Interviewer: A tyrosine with lysines and arginines nearby marks this site on the bacterial ribonuclease P protein component. The binder is an antibody Fv.

Target: MKETLGPQERIRRTQEFGFLYKNGIRFRGRYFTLVYLENKLPFSRLGVVASRKVGRAVARNRAKRRMRDLFRRNKACLPFYADVVAIARKEAAEVPMAELREDFLGGLRSLRKERRTR

Starting design: VH: EVQLVESGGGLVQPGGSLRLSCAASGFTFDDFLMNWVRQAPGKGLEWVGEIGMSILGGTTHYAESVKGRFTISRDDSKNSLYLQMNSLKTEDTAVYYCARDRTWGWLEDDKEGGLDPWGQGTTVTVSS VL: DIVMTQTPLSLSVTPGQPASISCKSSQSLLHRNGNTLLNWVLQKPGQSPQRLIYEVSNRASGVPDRFSGSGSGTDFTLKISRVEAEDVGVYYCMQSDNGGTFGQGTKLEIK

In silico complex, binder last:
């Protein structure tokens, strides 16, 4: 199973972030929000964002690294290929990884339920 | 206290330029999409344009009546929103308001929408 | 370019009586994420506009429960169950999909 996150699997262009933010389906977790849309690529993509509410640059970068790690380890569980933006809440840099993981997996399960009910 | 204060209005001749500012305080400015809205004397509200959060690309959109002449920008380090107005016309005469859009805000505001707060406005008069 | 059409443009109401304002959009305001991006804004005499209702039916903080919003698709209504003197002003509907388009406004006066 591939647990890497290559350059093509990252959402980097600002227009793509803006489009997804405005049009995507939201899952509101305790420590982050996921915004997602099914894509037509042979893989899922991730963009991560952290505002000044998360803290200074060190905290923001830690939150982003943690969310990228969770995505790359769990993207195979997605029922379809999706573009996903993960938006960190202020606690995302500091909570124990087990708590953040549980919250993230709740988000991925939400994507499975949305697919089935449609 | 959440507050927006516009400034930079004044009298200008047709064809001229003017730059408006909007100072934000009491909230995390970076997290919100911002709007400019104007009101000509005795008329209704007219949307001018918007600018998205810088983290999500800072994408701008404009009303057709101002497209190509007006430019919206933001400086998150100064909690400030700007409107650069070029090639001004007499029909651009209005009170200009900035407003915070809460429709897709972060975290605590995720379930709120609409434009809140609004500033008190700054008056632009385009006249020869 | 979404056009918002309000009716009536002027409304004169006896205190204590209901009022109703209609807003029609030129296209559906149902967003892909399932929300309907229709807001109501009030501008009282001499004041800046203020948020009244967002996403069709959600009252902003501090808005009395005599105000209610309803509708879907292209047809929306703002109702005031019992008009009071403090309700005077101009009411605007607004779509907020990627910014906004305002209706023409409805001026509410006390008779």
């Amino acid at each position: 199973m591939k647990e890497t996150l290559g350059p093509q699997e990252r959402i980097r262009r600002t227009q793509e972030f803006g489009f997804l933010y405005k049009n995507g389906i939201r899952f509101r977790g305790r420590y982050f929000t996921l915004v997602y849309l099914e894509n037509k690529l042979p893989f899922s993509r991730l963009g991560v964002v952290a505002s000044r509410k998360v803290g200074r640059a060190v905290a923001r970068n830690r939150a982003k690294r943690r969310m990228r790690d969770l995505f790359r380890r769990n993207k195979a569980c997605l029922p379809f290929y999706a573009d996903v933006v993960a938006i960190a809440r202020k606690e995302a840099a500091e909570v124990p990884m087990a708590e953040l993981r549980e919250d993230f997996l709740g988000g991925l399960r939400s994507l499975r339920k949305e697919r089935r009910t449609r | 206290e959440v507050q927006l204060v516009e400034s930079g209005g004044g009298l200008v001749q047709p064809g001229g330029s003017l730059r408006l500012s909007c100072a934000a305080s009491g909230f995390t400015f970076d997290d919100f999409l911002m709007n400019w809205v104007r009101q000509a004397p005795g008329k209704g509200l007219e949307w001018v344009g918007e600018i998205g959060m810088s983290i999500l690309g800072g994408t701008t959109h404009y009303a057709e009546s101002v497209k190509g002449r007006f430019t919206i920008s933001r400086d998150d380090s100064k909690n400030s929103l700007y409107l650069q107005m070029n090639s001004l016309k007499t029909e651009d005469t209005a009170v200009y308001y900035c407003a915070r859009d809460r429709t897709w805000g972060w975290l605590e505001d995720d379930k709120e929408g609409g434009l809140d707060p609004w500033g008190q406005g700054t008056t632009v008069t385009v006249s020869s | 370019d979404i056009v918002m059409t309000q009716t009536p443009l002027s409304l004169s109401v006896t205190p204590g009586q209901p009022a109703s304002i209609s807003c029609k959009s030129s296209q559906s305001l149902l967003h892909r994420n399932g929300n309907t991006l229709l807001n109501w804004v009030l501008q009282k005499p001499g004041q800046s506009p203020q948020r009244l209702i967002y996403e069709v039916s959600n009252r902003a903080s501090g808005v009395p429960d005599r105000f209610s919003g309803s509708g879907s698709g292209t047809d929306f209504t703002l109702k005031i169950s019992r008009v009071e003197a403090e309700d005077v002003g101009v009411y605007y509907c607004m779509q907020s999909d990627n910014g906004g388009t305002f209706g023409q406004g409805t001026k509410l006066e006390i008779k």

How do they meet?

Designer: That tyrosine, Y21, lies against H:M53, H:L56, H:W104 and H:W106, while acidic binder residues pair with K22, R52 and K53. H: and L: mark the heavy and light chains, unprefixed residues are the target's, and numbering runs sequentially along each chain. All structures and outcomes here come from computation, not measurement.

Interviewer: What happens with H:G105Y and H:L107F?

Designer: The mutant is predicted to bind worse than the start. In CDR-H3, H:G105 originally grazes Y21 and H:L107 rests on R89. The rings may crowd this loop, but there is no reliable pose to confirm it.

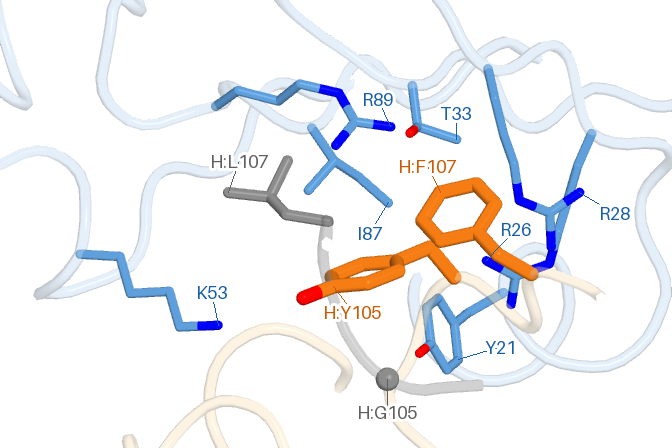
H:G105Y and H:L107F overlaid on the earlier pose near Y21 and R89, with old side chains gray, new ones orange and target residues blue. Dashes in these pictures mark polar contacts in a single prediction; some don't hold up in repeat predictions, and the text doesn't count them.

Interviewer: And H:I55L with H:G57L, in CDR-H2?

Designer: The calculation disfavors them. H:I55 sits against V49 and S51, and H:G57 just reaches T14. Altered branching or added bulk could spoil that fit, though the mutant's placement is too uncertain to say.

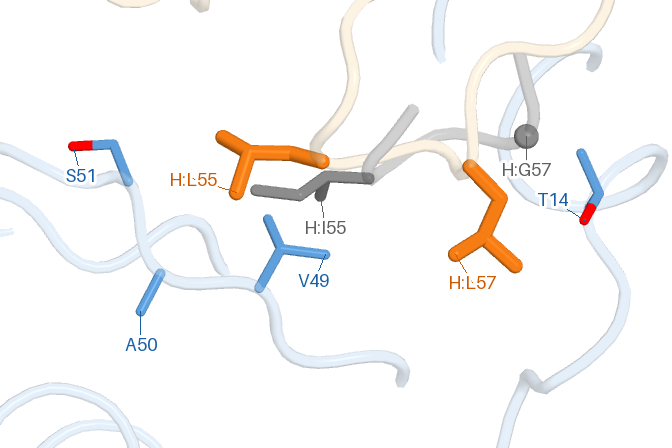
H:I55L and H:G57L near T14, V49 and S51.

Interviewer: What about H:W106I with L:D97R?

Designer: A large predicted gain, and this mutant becomes the running best. The tryptophan touches Y21, S51 and I87, whereas isoleucine keeps only I87. In CDR-L3, the new arginine brushes N23, where aspartate has no lasting contact. Elsewhere H:E108 meets R28, L:R32 shifts from N23 to I25, and L:N33 hydrogen-bonds to the R26 backbone. A smaller side chain may let the loops settle against the target's strand, but neither edit can be credited alone.

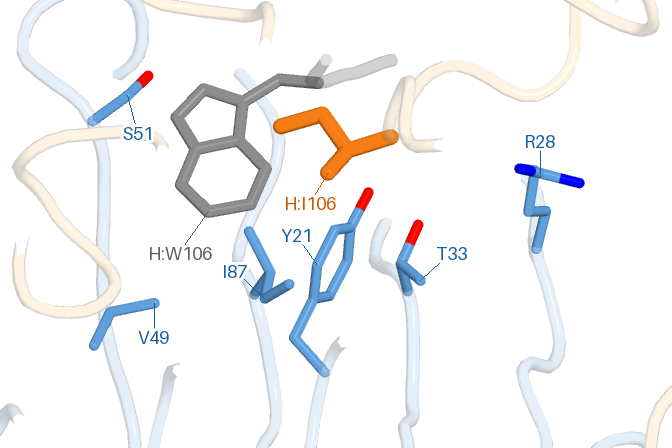
H:W106I near Y21, S51 and I87.

Interviewer: On that background, how do H:D30E and L:R97S fare?

Designer: They give a predicted loss. H:D30 in CDR-H1 forms a salt bridge with R52, which the longer glutamate only skims, suggesting that reach matters as well as charge. Serine gives up the faint N23 contact, and L:N33 comes away from R26.

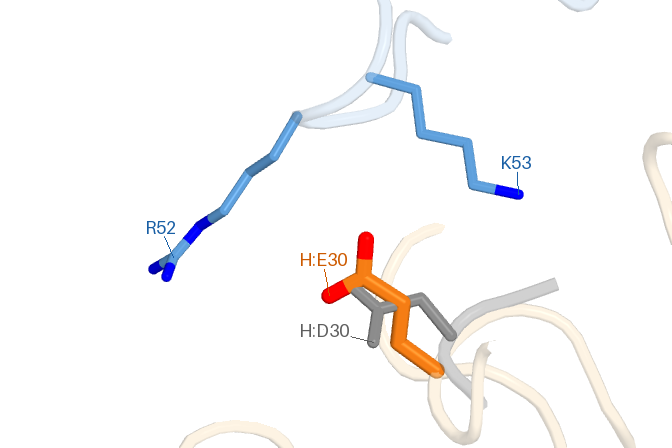
H:D30E beside R52 and K53.

Interviewer: And H:W104R with H:E108F?

Designer: The calculation strongly disfavors the pair. H:W104 lies against Y21 and K22, with a backbone hydrogen bond to Y21, and H:E108 touches R28. The mutant has no dependable pose, so repulsion between arginine and this basic surface is only a possible explanation.

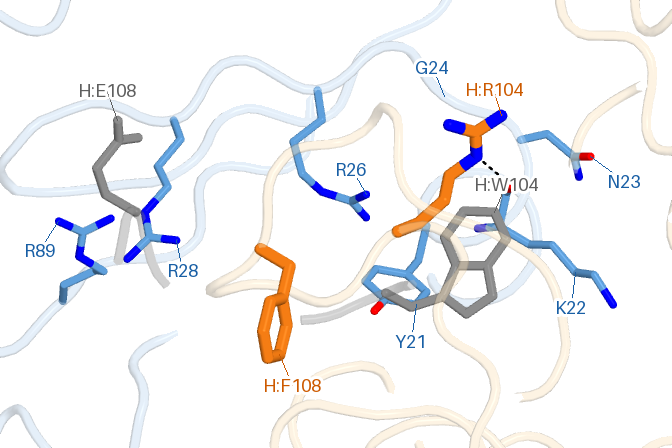
H:W104R and H:E108F near Y21, K22, R26 and R28.

Interviewer: What about H:L107D with H:E108F?

Designer: This mutant is predicted to bind better, and both edits join the running best. H:L107 by now has no stable contact, while aspartate forms salt bridges with K53 and R89. Where glutamate meets only R28, phenylalanine spreads across R26, F27, R28 and T33, adding a backbone hydrogen bond to R28. Charge pairing and broader packing plausibly outweigh the lost bond from H:W104 to Y21. This also casts suspicion on H:W104R in the previous mutant.

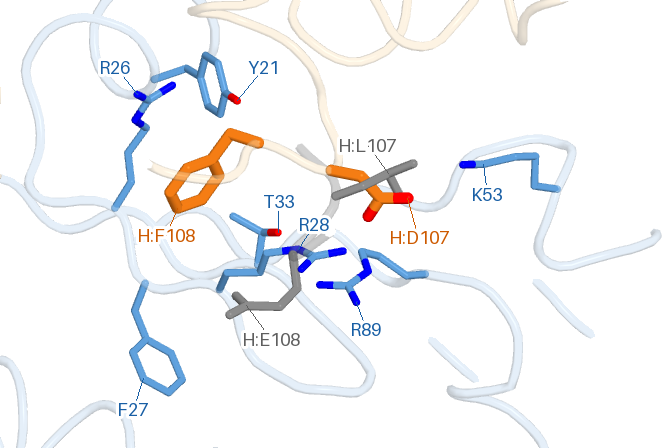
H:L107D and H:E108F near R26, F27, R28, K53 and R89, with the earlier binder overlaid on the mutant's pose.

Interviewer: What do H:M53L and H:D107G do?

Designer: Predicted binding is worse. Leucine in CDR-H2 touches Y21 as methionine does, but glycine gives up the salt bridges to K53 and R89. That seems the likelier cause, although backbone hydrogen bonds also rearrange elsewhere.

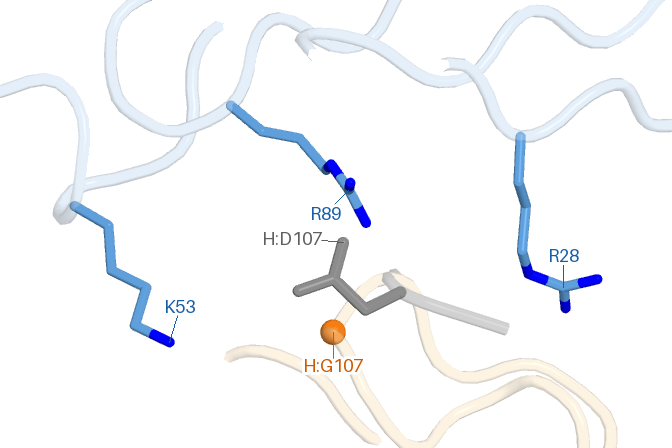
H:D107G near K53 and R89.

Interviewer: And H:F108P with L:R32I?

Designer: The prediction is about unchanged, so the running best stays. Proline leaves the patch around F27 for R89. In CDR-L1, isoleucine keeps I25 but trades arginine's L37 contact and hydrogen bond to the N23 backbone for packing against G24 and R118. The new contacts may offset the lost ones.

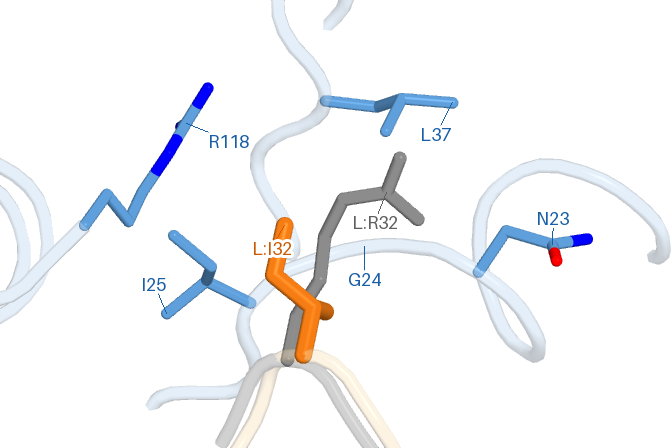
L:R32I among N23, G24, I25, L37 and R118.

Interviewer: How about H:E50Y with L:H31S?

Designer: That is a predicted loss. Both original residues hold K22: H:E50 by a salt bridge, L:H31 by a hydrogen bond to its backbone. Tyrosine still touches and hydrogen-bonds to the lysine but lacks the charge, and serine makes no lasting contact. The hold on K22 probably loosens.

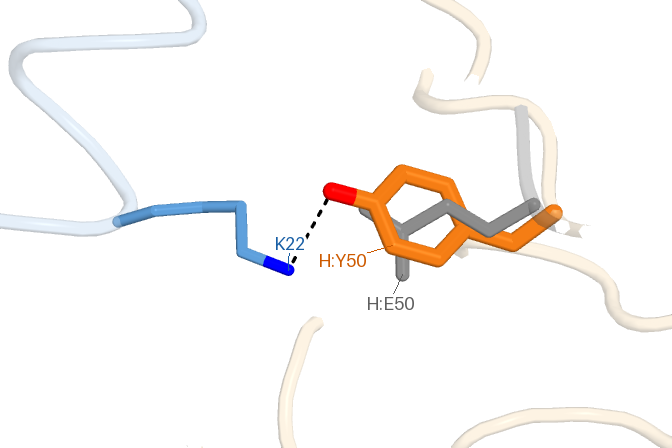
H:E50Y beside K22.

Interviewer: What comes of H:D30W with L:R97L?

Designer: The mutant is predicted to bind far worse. Tryptophan lies against R52 without the salt bridge, and leucine loses arginine's light touch on K22 and N23. H:K111 also ends up near R26, so lost attraction and new repulsion may both contribute.

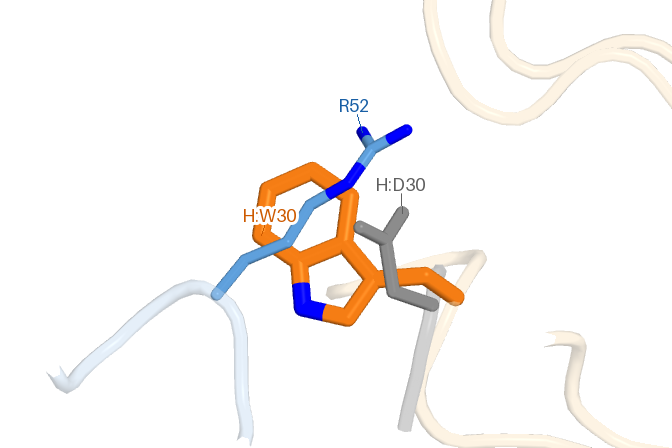
H:D30W beside R52.

Interviewer: And H:G105F with L:R97T?

Designer: They are disfavored by the calculation. Phenylalanine keeps glycine's backbone hydrogen bond to Y21 but adds no packing, and threonine loses touch with K22 and N23. Contacts from H:T28 to K53, H:L56 to I87 and H:T103 to R26 disappear, perhaps because the loops shift to accommodate the ring.

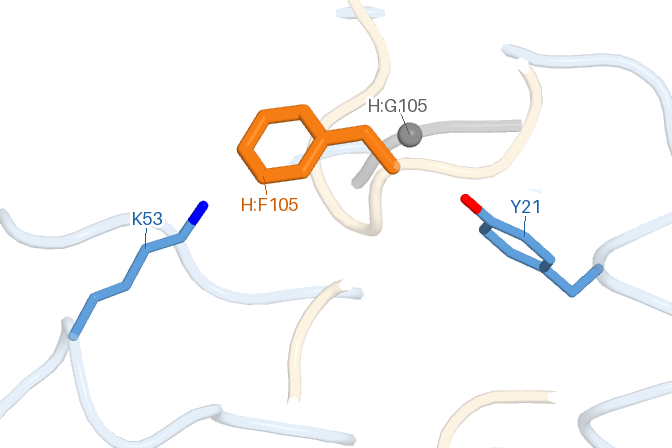
H:G105F near Y21 and K53.

Interviewer: What about H:I55Y with L:N33F?

Designer: The predicted loss is large. Tyrosine still meets V49 and S51. Phenylalanine keeps I25 and R26 and adds G24, but cannot make asparagine's hydrogen bond to the R26 backbone. CDR-H3 also loses backbone bonds to R26 and T33, so the rings may disturb the fit along the strands.

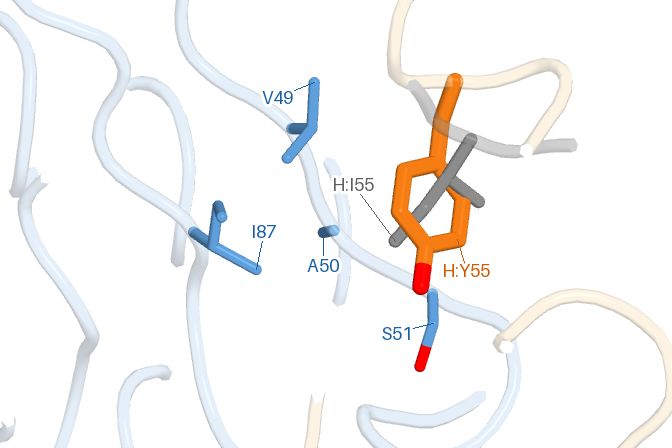
H:I55Y near V49, S51 and I87.

Interviewer: How do H:W104N and L:H31E compare?

Designer: They are predicted to bind far worse than the running best. Tryptophan covers Y21, K22 and R26, while the small asparagine merely grazes Y21 and R26. Glutamate loses histidine's bond to the K22 backbone, and the H:E50 salt bridge goes too. A new bridge from H:D109 to R89 apparently cannot compensate.

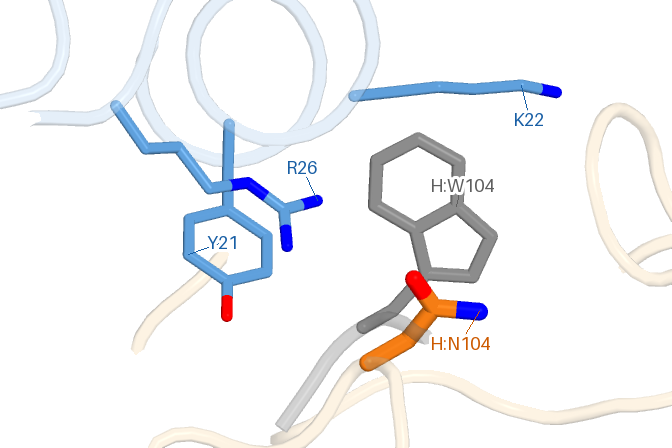
H:W104N near Y21, K22 and R26.

Interviewer: And H:D31E with H:G105K?

Designer: The calculation disfavors this mutant. Glutamate preserves the salt bridge to K53 and lysine the backbone bond to Y21, so the direct contacts do not explain it. Changes elsewhere may matter, including H:L56 leaving F17 and H:T103 releasing R26.

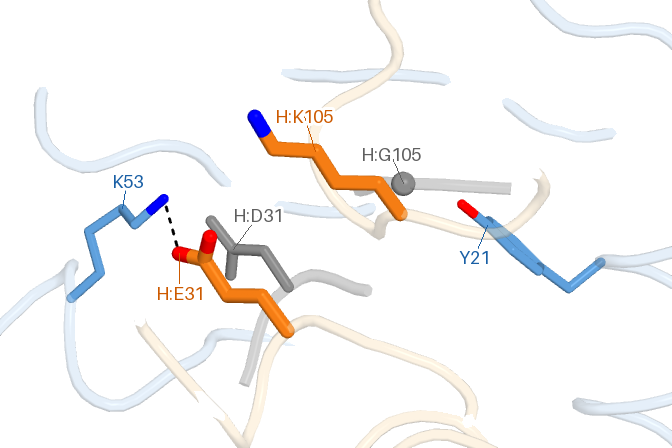
H:D31E and H:G105K near Y21 and K53.

Interviewer: What happens with H:E50W and L:G99E?

Designer: They bring a large predicted loss. Tryptophan touches K22 but cannot pair with its charge. In CDR-L3, glycine just reaches K22, while the new glutamate finds no steady partner. As with H:E50Y, an aromatic ring seems a poor substitute for the salt bridge.

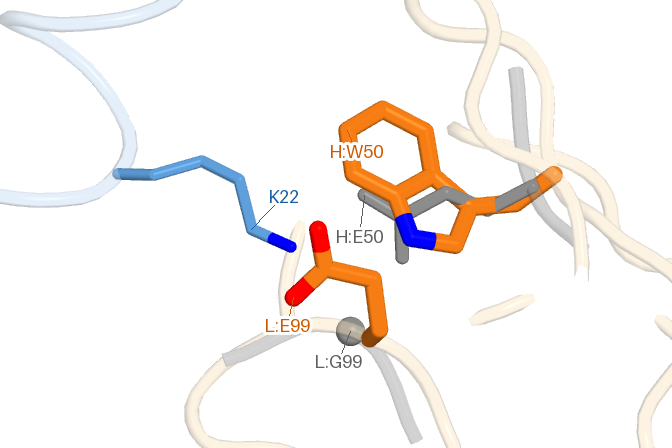
H:E50W and L:G99E around K22.

Interviewer: And H:F108D with L:R32H?

Designer: The pair is strongly disfavored by the calculation. Aspartate forms salt bridges with R26 and R28 but loses the ring's packing against R26, F27 and T33. Histidine bonds to the N23 and G24 backbones and keeps I25, losing L37. Proline at H:108 is tolerated alongside L:R32I, so losing the ring is an incomplete explanation. Stripping water from a carboxylate here may cost more than the bridges return.

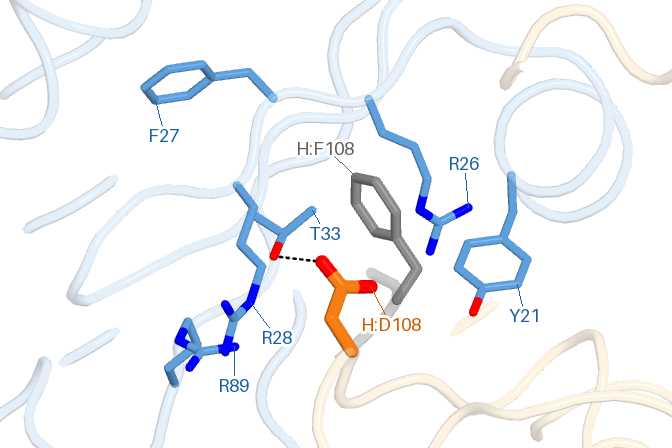
H:F108D near R26, F27, R28 and T33.

Interviewer: Which design is best overall?

Designer: The one carrying H:W106I, H:L107D, H:E108F and L:D97R. It is predicted to bind far better than the start, with a confidently modelled interface.

Final design: VH: EVQLVESGGGLVQPGGSLRLSCAASGFTFDDFLMNWVRQAPGKGLEWVGEIGMSILGGTTHYAESVKGRFTISRDDSKNSLYLQMNSLKTEDTAVYYCARDRTWGIDFDDKEGGLDPWGQGTTVTVSS VL: DIVMTQTPLSLSVTPGQPASISCKSSQSLLHRNGNTLLNWVLQKPGQSPQRLIYEVSNRASGVPDRFSGSGSGTDFTLKISRVEAEDVGVYYCMQSRNGGTFGQGTKLEIK

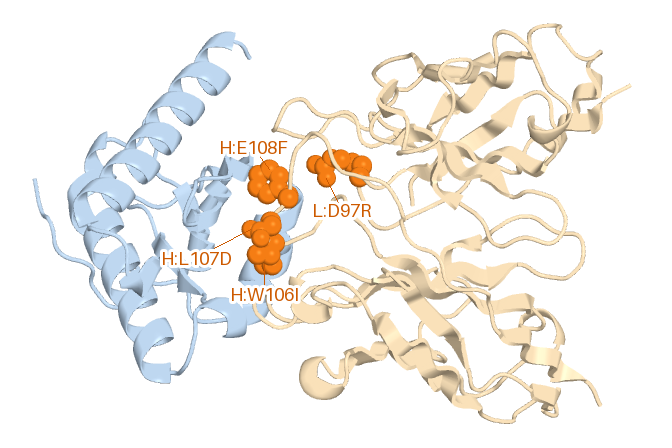
The final complex, with the target pale blue, the binder pale orange and side chains that differ from the start as orange spheres.

Interviewer: What does this target want from a binder?

Designer: The edits come in pairs, so single-position preferences are inferences. The predictions favor well-placed acids: H:D30 for R52, H:D31 for K53, H:E50 for K22, and H:D107 for K53 and R89. They favor hydrophobic packing around Y21 from H:M53, H:L56 and the broad ring of H:W104, with isoleucines at H:55 against V49 and H:106 against I87. H:F108 suits the patch around F27, though a ring may not be essential, while L:H31 and L:N33 supply hydrogen bonds to the target's backbone.

The predictions argue against replacing those acids with neutral residues, enlarging H:G105, swapping H:W104 for a polar residue, or removing those light-chain hydrogen bonds. Nor do they reward an acid at every position facing a basic residue: at H:108, the favored designs carry a nonpolar side chain.